Designing a nanobody against a flavin reductase-like protein

The target was a flavin reductase-like domain-containing protein from a Planctomycetaceae bacterium. Its site was mostly helical, joining a stretch near the N-terminus with helices late in the chain.

Target sequence: MPIDHEPIDRVFKMTDREVWIVTAGHPARRGGLLATWVMQASIDRQSPVVLVGIAPNHFTRELVDETGAFAAHLLRPDQIDLAIKFALFSGRQMDKLAGLDLSEKETGSPVIHDTLCWLDCRVFARLDAGDRVFFWADVVRGEKRDDSRPLTEWQVMSHADDQTRAQLLADRQSDVKQQRPKGRAWRDNLPVFLTP

Starting nanobody: EVQLVESGGGLVQPGGSLRLSCAASGRTDGDNMMGWYRQAPGKGRELVAGIYGSGIPFGYADSVKGRFTISRDNAKNTLYLQMNSLRPEDTAVYYCAFFAPDPSVYGFGFLVYWGQGTLVTVSS

Co-folded model of the target and the binder:
């Protein structure tokens, strides 16, 4: 049965999400990416939790698997260039963290100092869902550094030039091509405990 | 396919006002994000103002804040720019932009459709 995408597209277009930079690793092997799939996953103030979904083919996912930790950052609206840097797929060939003012907090994950805020996170649960690996993490430290509103996906896209927009699209199209068979395989072979 | 037709440009004296309109047609069903851009002679195209599908504006360029107002009428698929207190440096071709998702991806995969532009000249 073919899906009528138009109403679904309208629902997804209603949302404009804050962009996060998720970083992982350690001084010898580190990286990060721009993500919108970062969610507060607990309402219990005594147990702050975030959920992050990272594509399996991205270097940052490997780093999170290796270290069991990550840092997550919201950006100020004046940090569009930084957002684009982490949104473009340069992969394993470029240390995107080079030249940034970094610190390490509780988990050892690289924390970018000059951002709106950061959360230092320790992974306690993981689910490989084919086209995404989901990580639940305890927030063990955090800091809000600025009172501005967070930078959003649409603000990044509206300020990017045509070449940058084209590259961002091409990167995502490549991701879909790589991830689709993984998603299909996962759906075809769901563990019994995940089936209704 | 989206088609955009801008109107409302023209010659106006400094301090004057103009109202630009952009009629969108084609596959425009939804709460797509839209914006007004401008391109002055010898310069690149720059964002003037953006508006969410909900009708909430954002992203006003500093040079137009307090003078320009973006709005939309989703029932008519029309985007507006009210330009008040016009200055010679506002002289540019103004373009309507319509942001649509690429049919193969969601997120960071927007296609941008442009109108042909409408010229605004501010001079005495």

Residues were numbered sequentially along each chain, not by an antibody scheme. All structures and outcomes here were computed, and none was measured in an experiment.

At the start, the binder's CDR3 placed Y106 against target D9 and F12, and F108 among target L34, E153, V156, M157 and R172. Binder M33, Y52, F58 and F99 gathered around target W154, while framework Y37 and L47 met target S158. Each mutant was compared with the working design, the best up to that point.

1. Incorporating L111Y+V112F was predicted to leave affinity about the same. In CDR3, neither leucine nor tyrosine at 111 held a steady contact, and F112 lay against target R165 as valine had. The larger side chains found no new partners and were not kept.

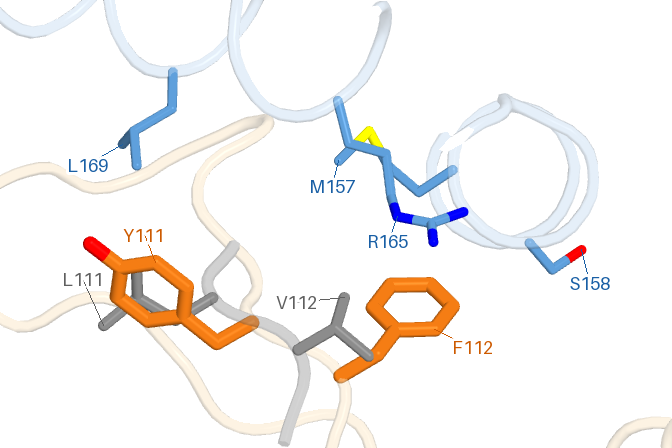
L111Y+V112F near target M157, S158, R165 and L169, with old side chains gray, new ones orange and target residues blue. Here and below, any dashes link polar atoms that lie close in one sampled model; some don't hold up in repeat predictions, and the text doesn't count them.

2. By the model's reckoning, F58G+D102S+F108H was a far weaker binder, with no reliable placement on the target. F58 in CDR2 had covered target W154 and Q155, D102 had touched target L169, and F108 had filled a largely nonpolar pocket. Losing hydrophobic surface probably hurt, though no single mutation could be blamed.

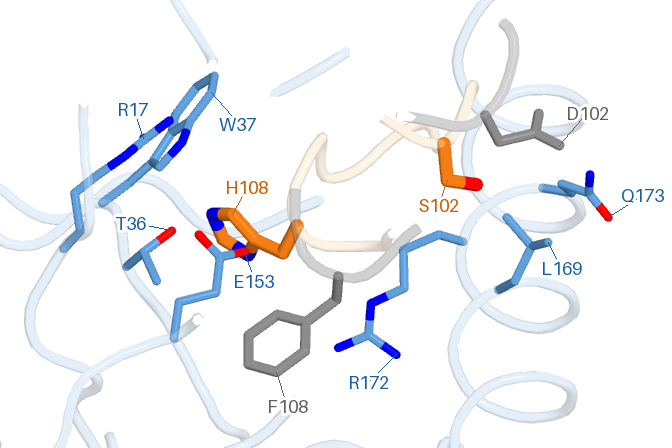
D102S and F108H, overlaid on the earlier pose, near target E153, L169 and R172.

3. The computed outcome of D31E+M34R+F108T was a greatly destabilized complex with no dependable pose. Binder D31 and M34, in CDR1, had made no steady target contacts. Threonine was probably too small for the F108 pocket, but arginine at 34 might also have disturbed the nanobody's fold.

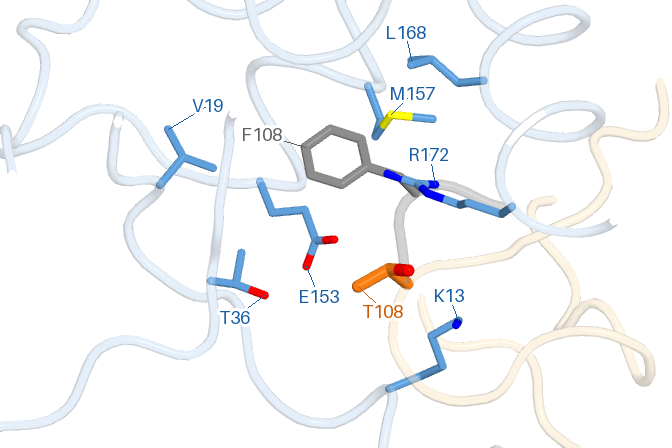
F108T beside target V19, T36, E153, M157 and R172.

4. With F58Y+Y106N, predicted engagement faded sharply, and the binder's position became uncertain. Tyrosine preserved the ring at 58, whereas asparagine removed the one at 106, which had rested on target D9 and F12 and hydrogen-bonded to D9. That made Y106N the likelier cause.

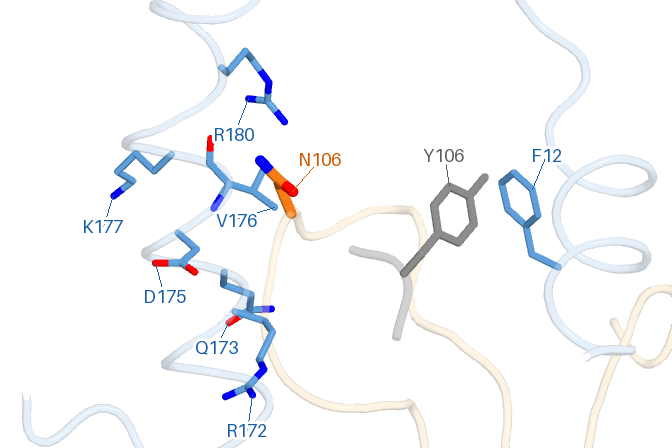
Y106N, overlaid on the earlier pose, with target F12, R172 and V176.

5. S104A+G107S probably left the binder holding the target more tightly. Both CDR3 positions made only glancing contacts: A104 with target V176, and S107 with target R17, T36 and R172 as well as the E153 that glycine had brushed. Elsewhere, binder D31 gained a salt bridge to target R10, and F108 reached target L168, suggesting a better-seated loop. This became the working design.

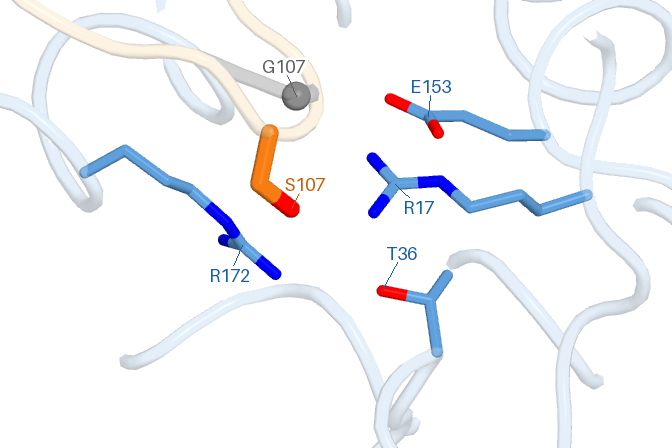
G107S among target R17, T36, E153 and R172.

6. Due to D31E+G109L, the modelled interaction was undermined. E31 kept the salt bridge to target R10. Glycine 109 had only grazed the target, whereas leucine pressed on target M157, L168, L169 and R172. However, binder F108 lost target L34 and V156 and its backbone hydrogen bond to target E153, so the added bulk may have dislodged a more valuable neighbour.

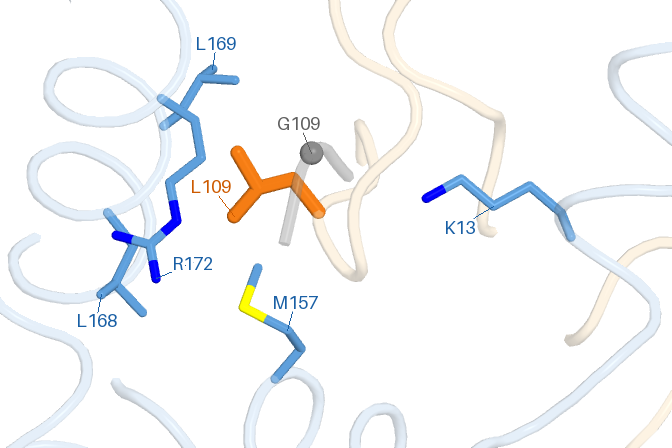
G109L facing target M157, L168, L169 and R172.

7. Incorporating F108W+G109N was predicted to reduce affinity greatly, and no credible pose remained. Phenylalanine had fitted among target L34, V156, M157 and L168, with little glycine beside it. Enlarging both residues may have crowded the pocket or strained the loop.

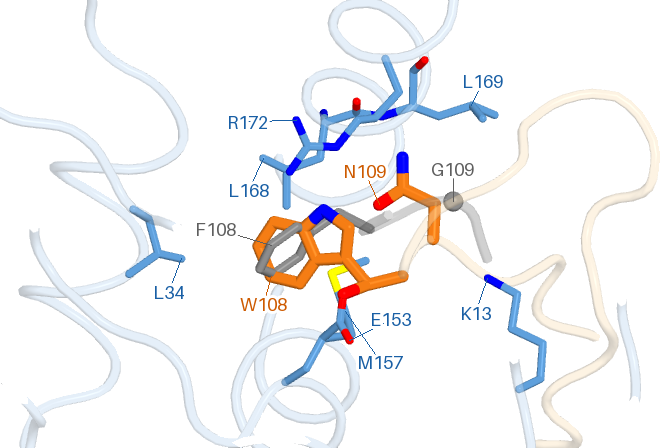
F108W+G109N near target L34, E153, M157 and L168.

8. The model rated R27K+F99Y+P101F a much weaker binder and could not place it reliably. R27 in CDR1 had paired with target E6. In CDR3, F99 had touched target W154, and P101 target D9 and K13. Replacing a rigid proline with a bulky ring could have reshaped the loop, although the three effects were inseparable.

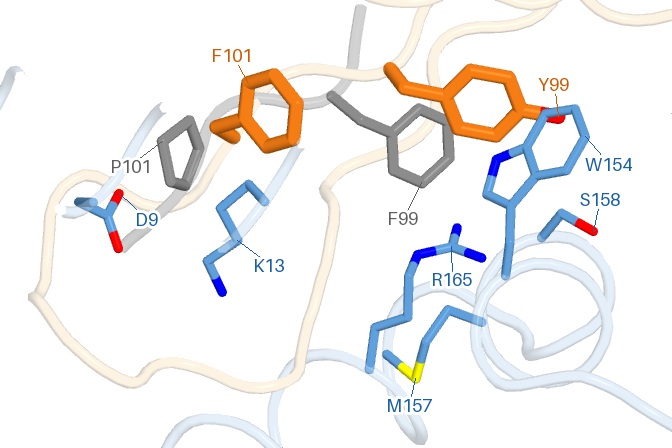
F99Y and P101F near target D9, K13 and W154.

9. F58Y left the computed stability of the complex about unchanged. F58 had no steady contact in the working design, while tyrosine touched target Q155 and S158 and hydrogen-bonded to S158. Binder D31 gained target M14 but lost its bridge to target R10, and F99 lost target W154. Gains and losses apparently cancelled, and the mutation was not kept.

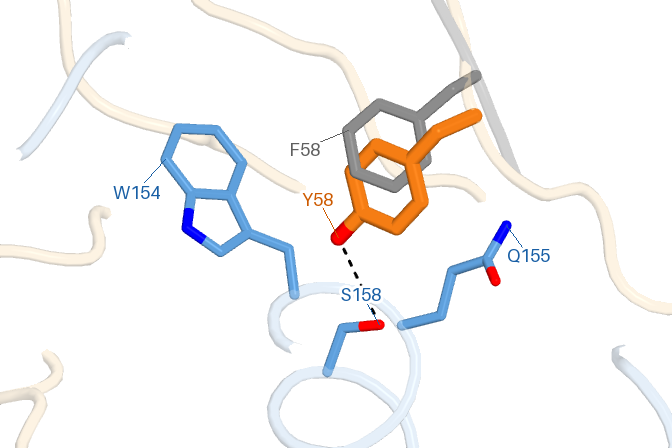
F58Y beside target W154, Q155 and S158.

10. The Y106D+F110I mutant's engagement likely fell steeply, as the model found no convincing pose. Y106 had lain on target D9 and F12, and F110 on target K13 and M157. Both rings were lost, and the new aspartate may have been repelled by target D9.

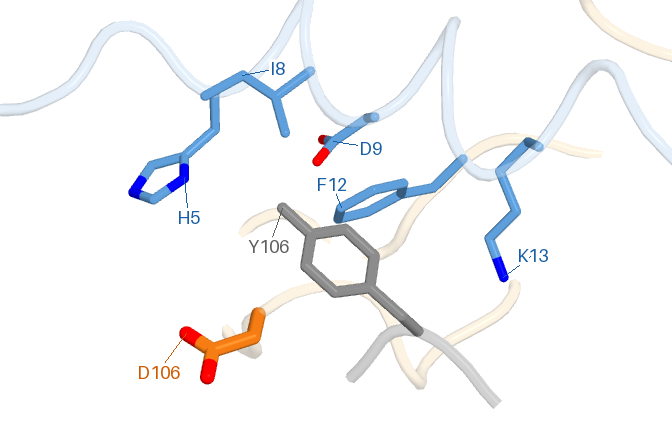
Y106D, overlaid on the earlier pose, near target D9, F12 and K13.

11. D31V+V105T was expected to leave the binder attached far less tightly, with its placement unresolved. Valine at 31 could not form the salt bridge to target R10. Threonine put a hydroxyl where V105 had nestled against target R172, Q173 and V176. Either change could have been costly.

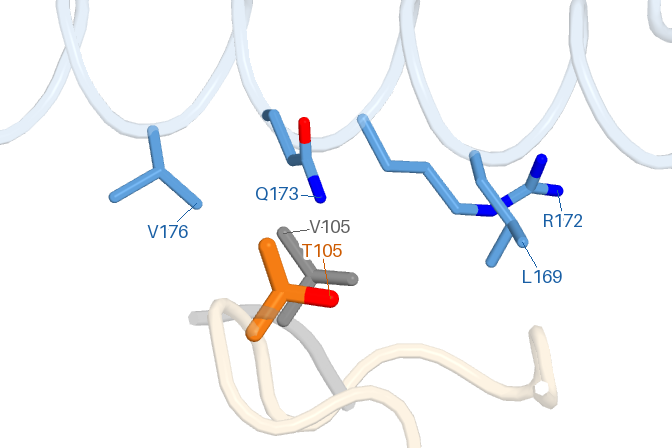
V105T near target L169, R172, Q173 and V176.

12. Due to M33G+F58Y, the predicted interaction was reinforced. Methionine 33 in CDR1 had leaned on target W154, which glycine only skimmed, and Y58 now settled against target W154 and Q155. Binder F108 traded target V156 and L168 for T36. Since F58Y alone had been neutral, removing the methionine plausibly made room for the tyrosine. Both mutations were carried forward.

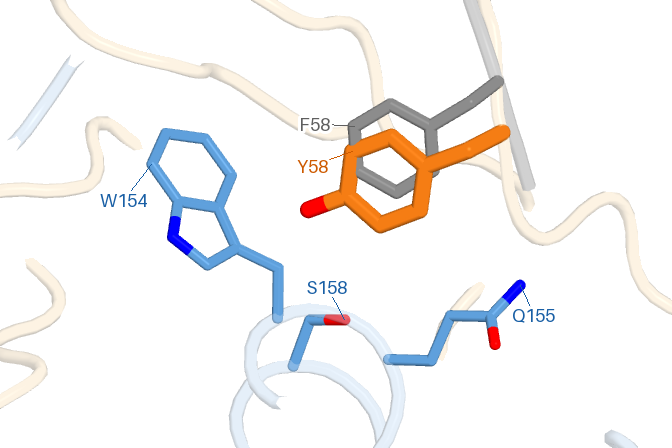
F58Y with target W154, Q155 and S158.

13. Incorporating L111Y was predicted to boost affinity. Leucine had scarcely reached target L169, whereas the longer tyrosine rested on it, and binder F108 regained target V156. Mutant 1 had shown no such contact or gain, so the benefit seemed to depend on the surrounding sequence. Y111 joined the working design.

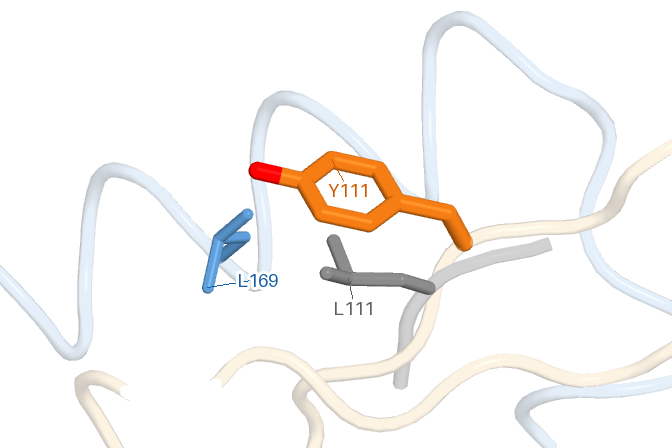
L111Y next to target L169.

14. By the model's reckoning, Y106N was a far weaker binder, without a trustworthy pose. This time the mutation stood alone. Asparagine could form hydrogen bonds, but presumably lacked the reach and flat surface with which tyrosine engaged target D9 and F12.

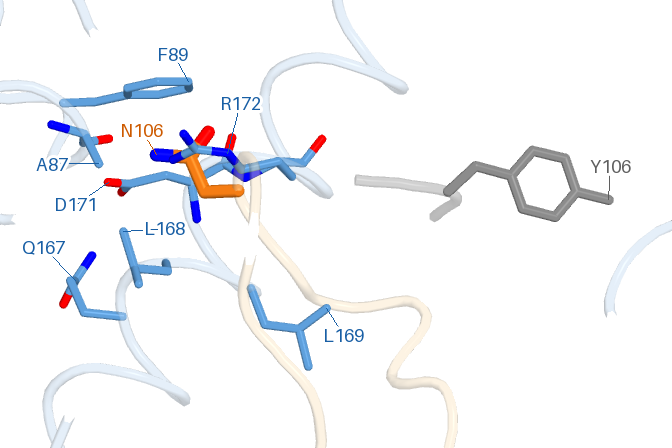
Y106N, overlaid on the earlier pose, with target L168, L169 and R172.

15. The computed outcome of Y58P+Y111F was severe destabilization, with no settled binding geometry. Proline removed the ring on target W154 and Q155 and the hydrogen bond to target S158, and could have distorted CDR2. Phenylalanine kept a ring for target L169, so it seemed the milder change.

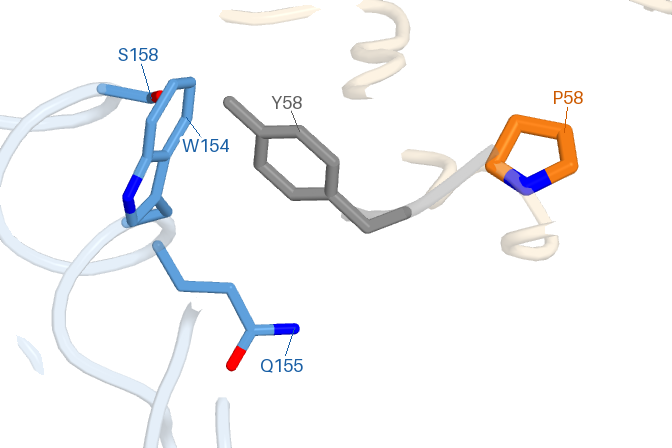
Y58P, overlaid on the earlier pose, near target W154, Q155 and S158.

16. For G33N+F108Y, predicted engagement weakened greatly, although a pose survived. N33 pressed on target W154, and Y108 kept its backbone bond to target E153 but lost target T36 and V156. Binder Y58 lost its bond to target S158, and V112 left target R165. Crowding at 33 or a buried hydroxyl at 108 may have contributed, but the contacts did not fully explain so large a drop.

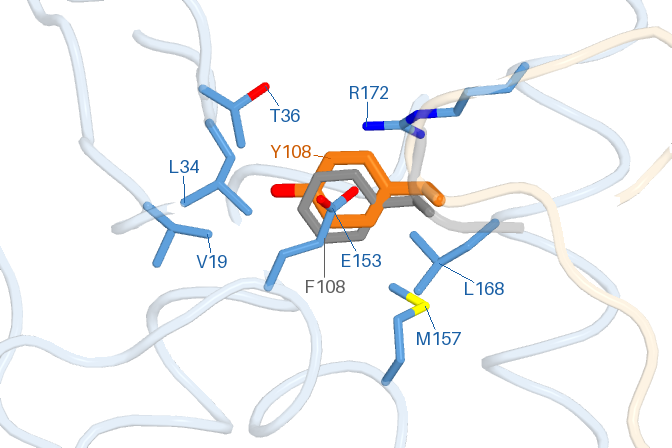
F108Y among target L34, T36, E153, M157 and R172.

17. D31N+Y52F+Y106F probably left the binder much more loosely bound, and its position was undetermined. Each mutation removed a polar link: the salt bridge from D31 to target R10, and the hydrogen bonds from Y52 to target D16 and from Y106 to target D9. Preserving shape was apparently not enough.

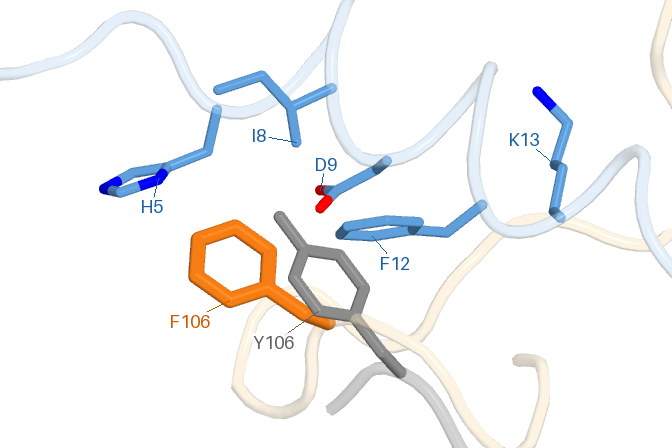
Y106F near target D9, F12 and K13.

18. Due to G59A+A104S+V112F, the modelled interaction was strengthened. A59 in CDR2 made no steady contact, but neighbouring Y58 gained a backbone hydrogen bond to target Q155 and packing on target S158. The restored S104 hydrogen-bonded to target Q173, and F112 lay on target R165 as valine had. The new bonds may have outweighed Y111 losing target L169 and F108 losing target V156. All three mutations were kept, with none individually credited.

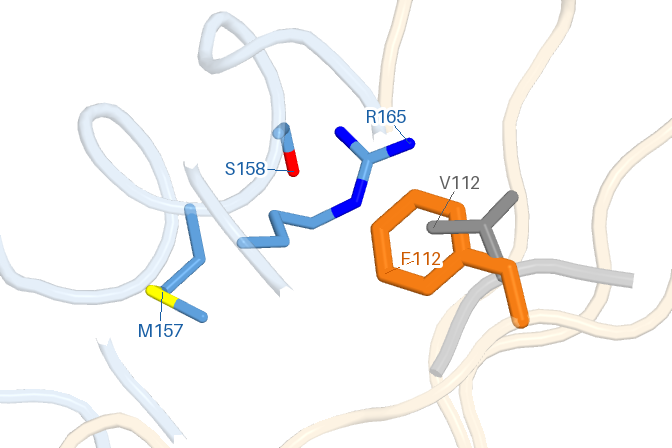
V112F beside target M157, S158 and R165.

Mutant 18 was the best design overall, predicted to bind far better than the start and with a confidently modelled interface. Its net mutations were M33G+F58Y+G59A+G107S+L111Y+V112F.

Final sequence: EVQLVESGGGLVQPGGSLRLSCAASGRTDGDNGMGWYRQAPGKGRELVAGIYGSGIPYAYADSVKGRFTISRDNAKNTLYLQMNSLRPEDTAVYYCAFFAPDPSVYSFGFYFYWGQGTLVTVSS

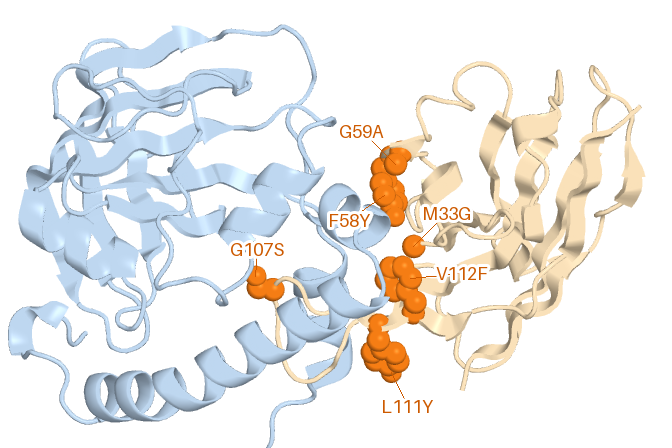
The final complex, with the target pale blue, the binder pale orange and side chains differing from the start as orange spheres.

The predictions favored an interface carried by aromatic side chains. The clearest case was binder Y106, with its ring on target F12 and its hydroxyl at target D9. Phenylalanine suited position 108, in the pocket around target L34, M157 and R172, although every replacement there came with other mutations. Target W154 was best surrounded by binder Y52, Y58, F99 and F110, with glycine leaving space at 33. Polar partners completed the favored surface: binder D31 for target R10, Y52 for target D16, Y58 for target S158 and S104 for target Q173. Tyrosine at 111 helped in one setting.

The predictions argued against short polar residues at 106. With less certainty, they also disfavored replacing F108 or P101, adding bulk at 109, putting glycine or proline at 58, and stripping the polar groups that met target D9, R10 and D16. New contacts tended to pay only when the existing anchors stayed in place.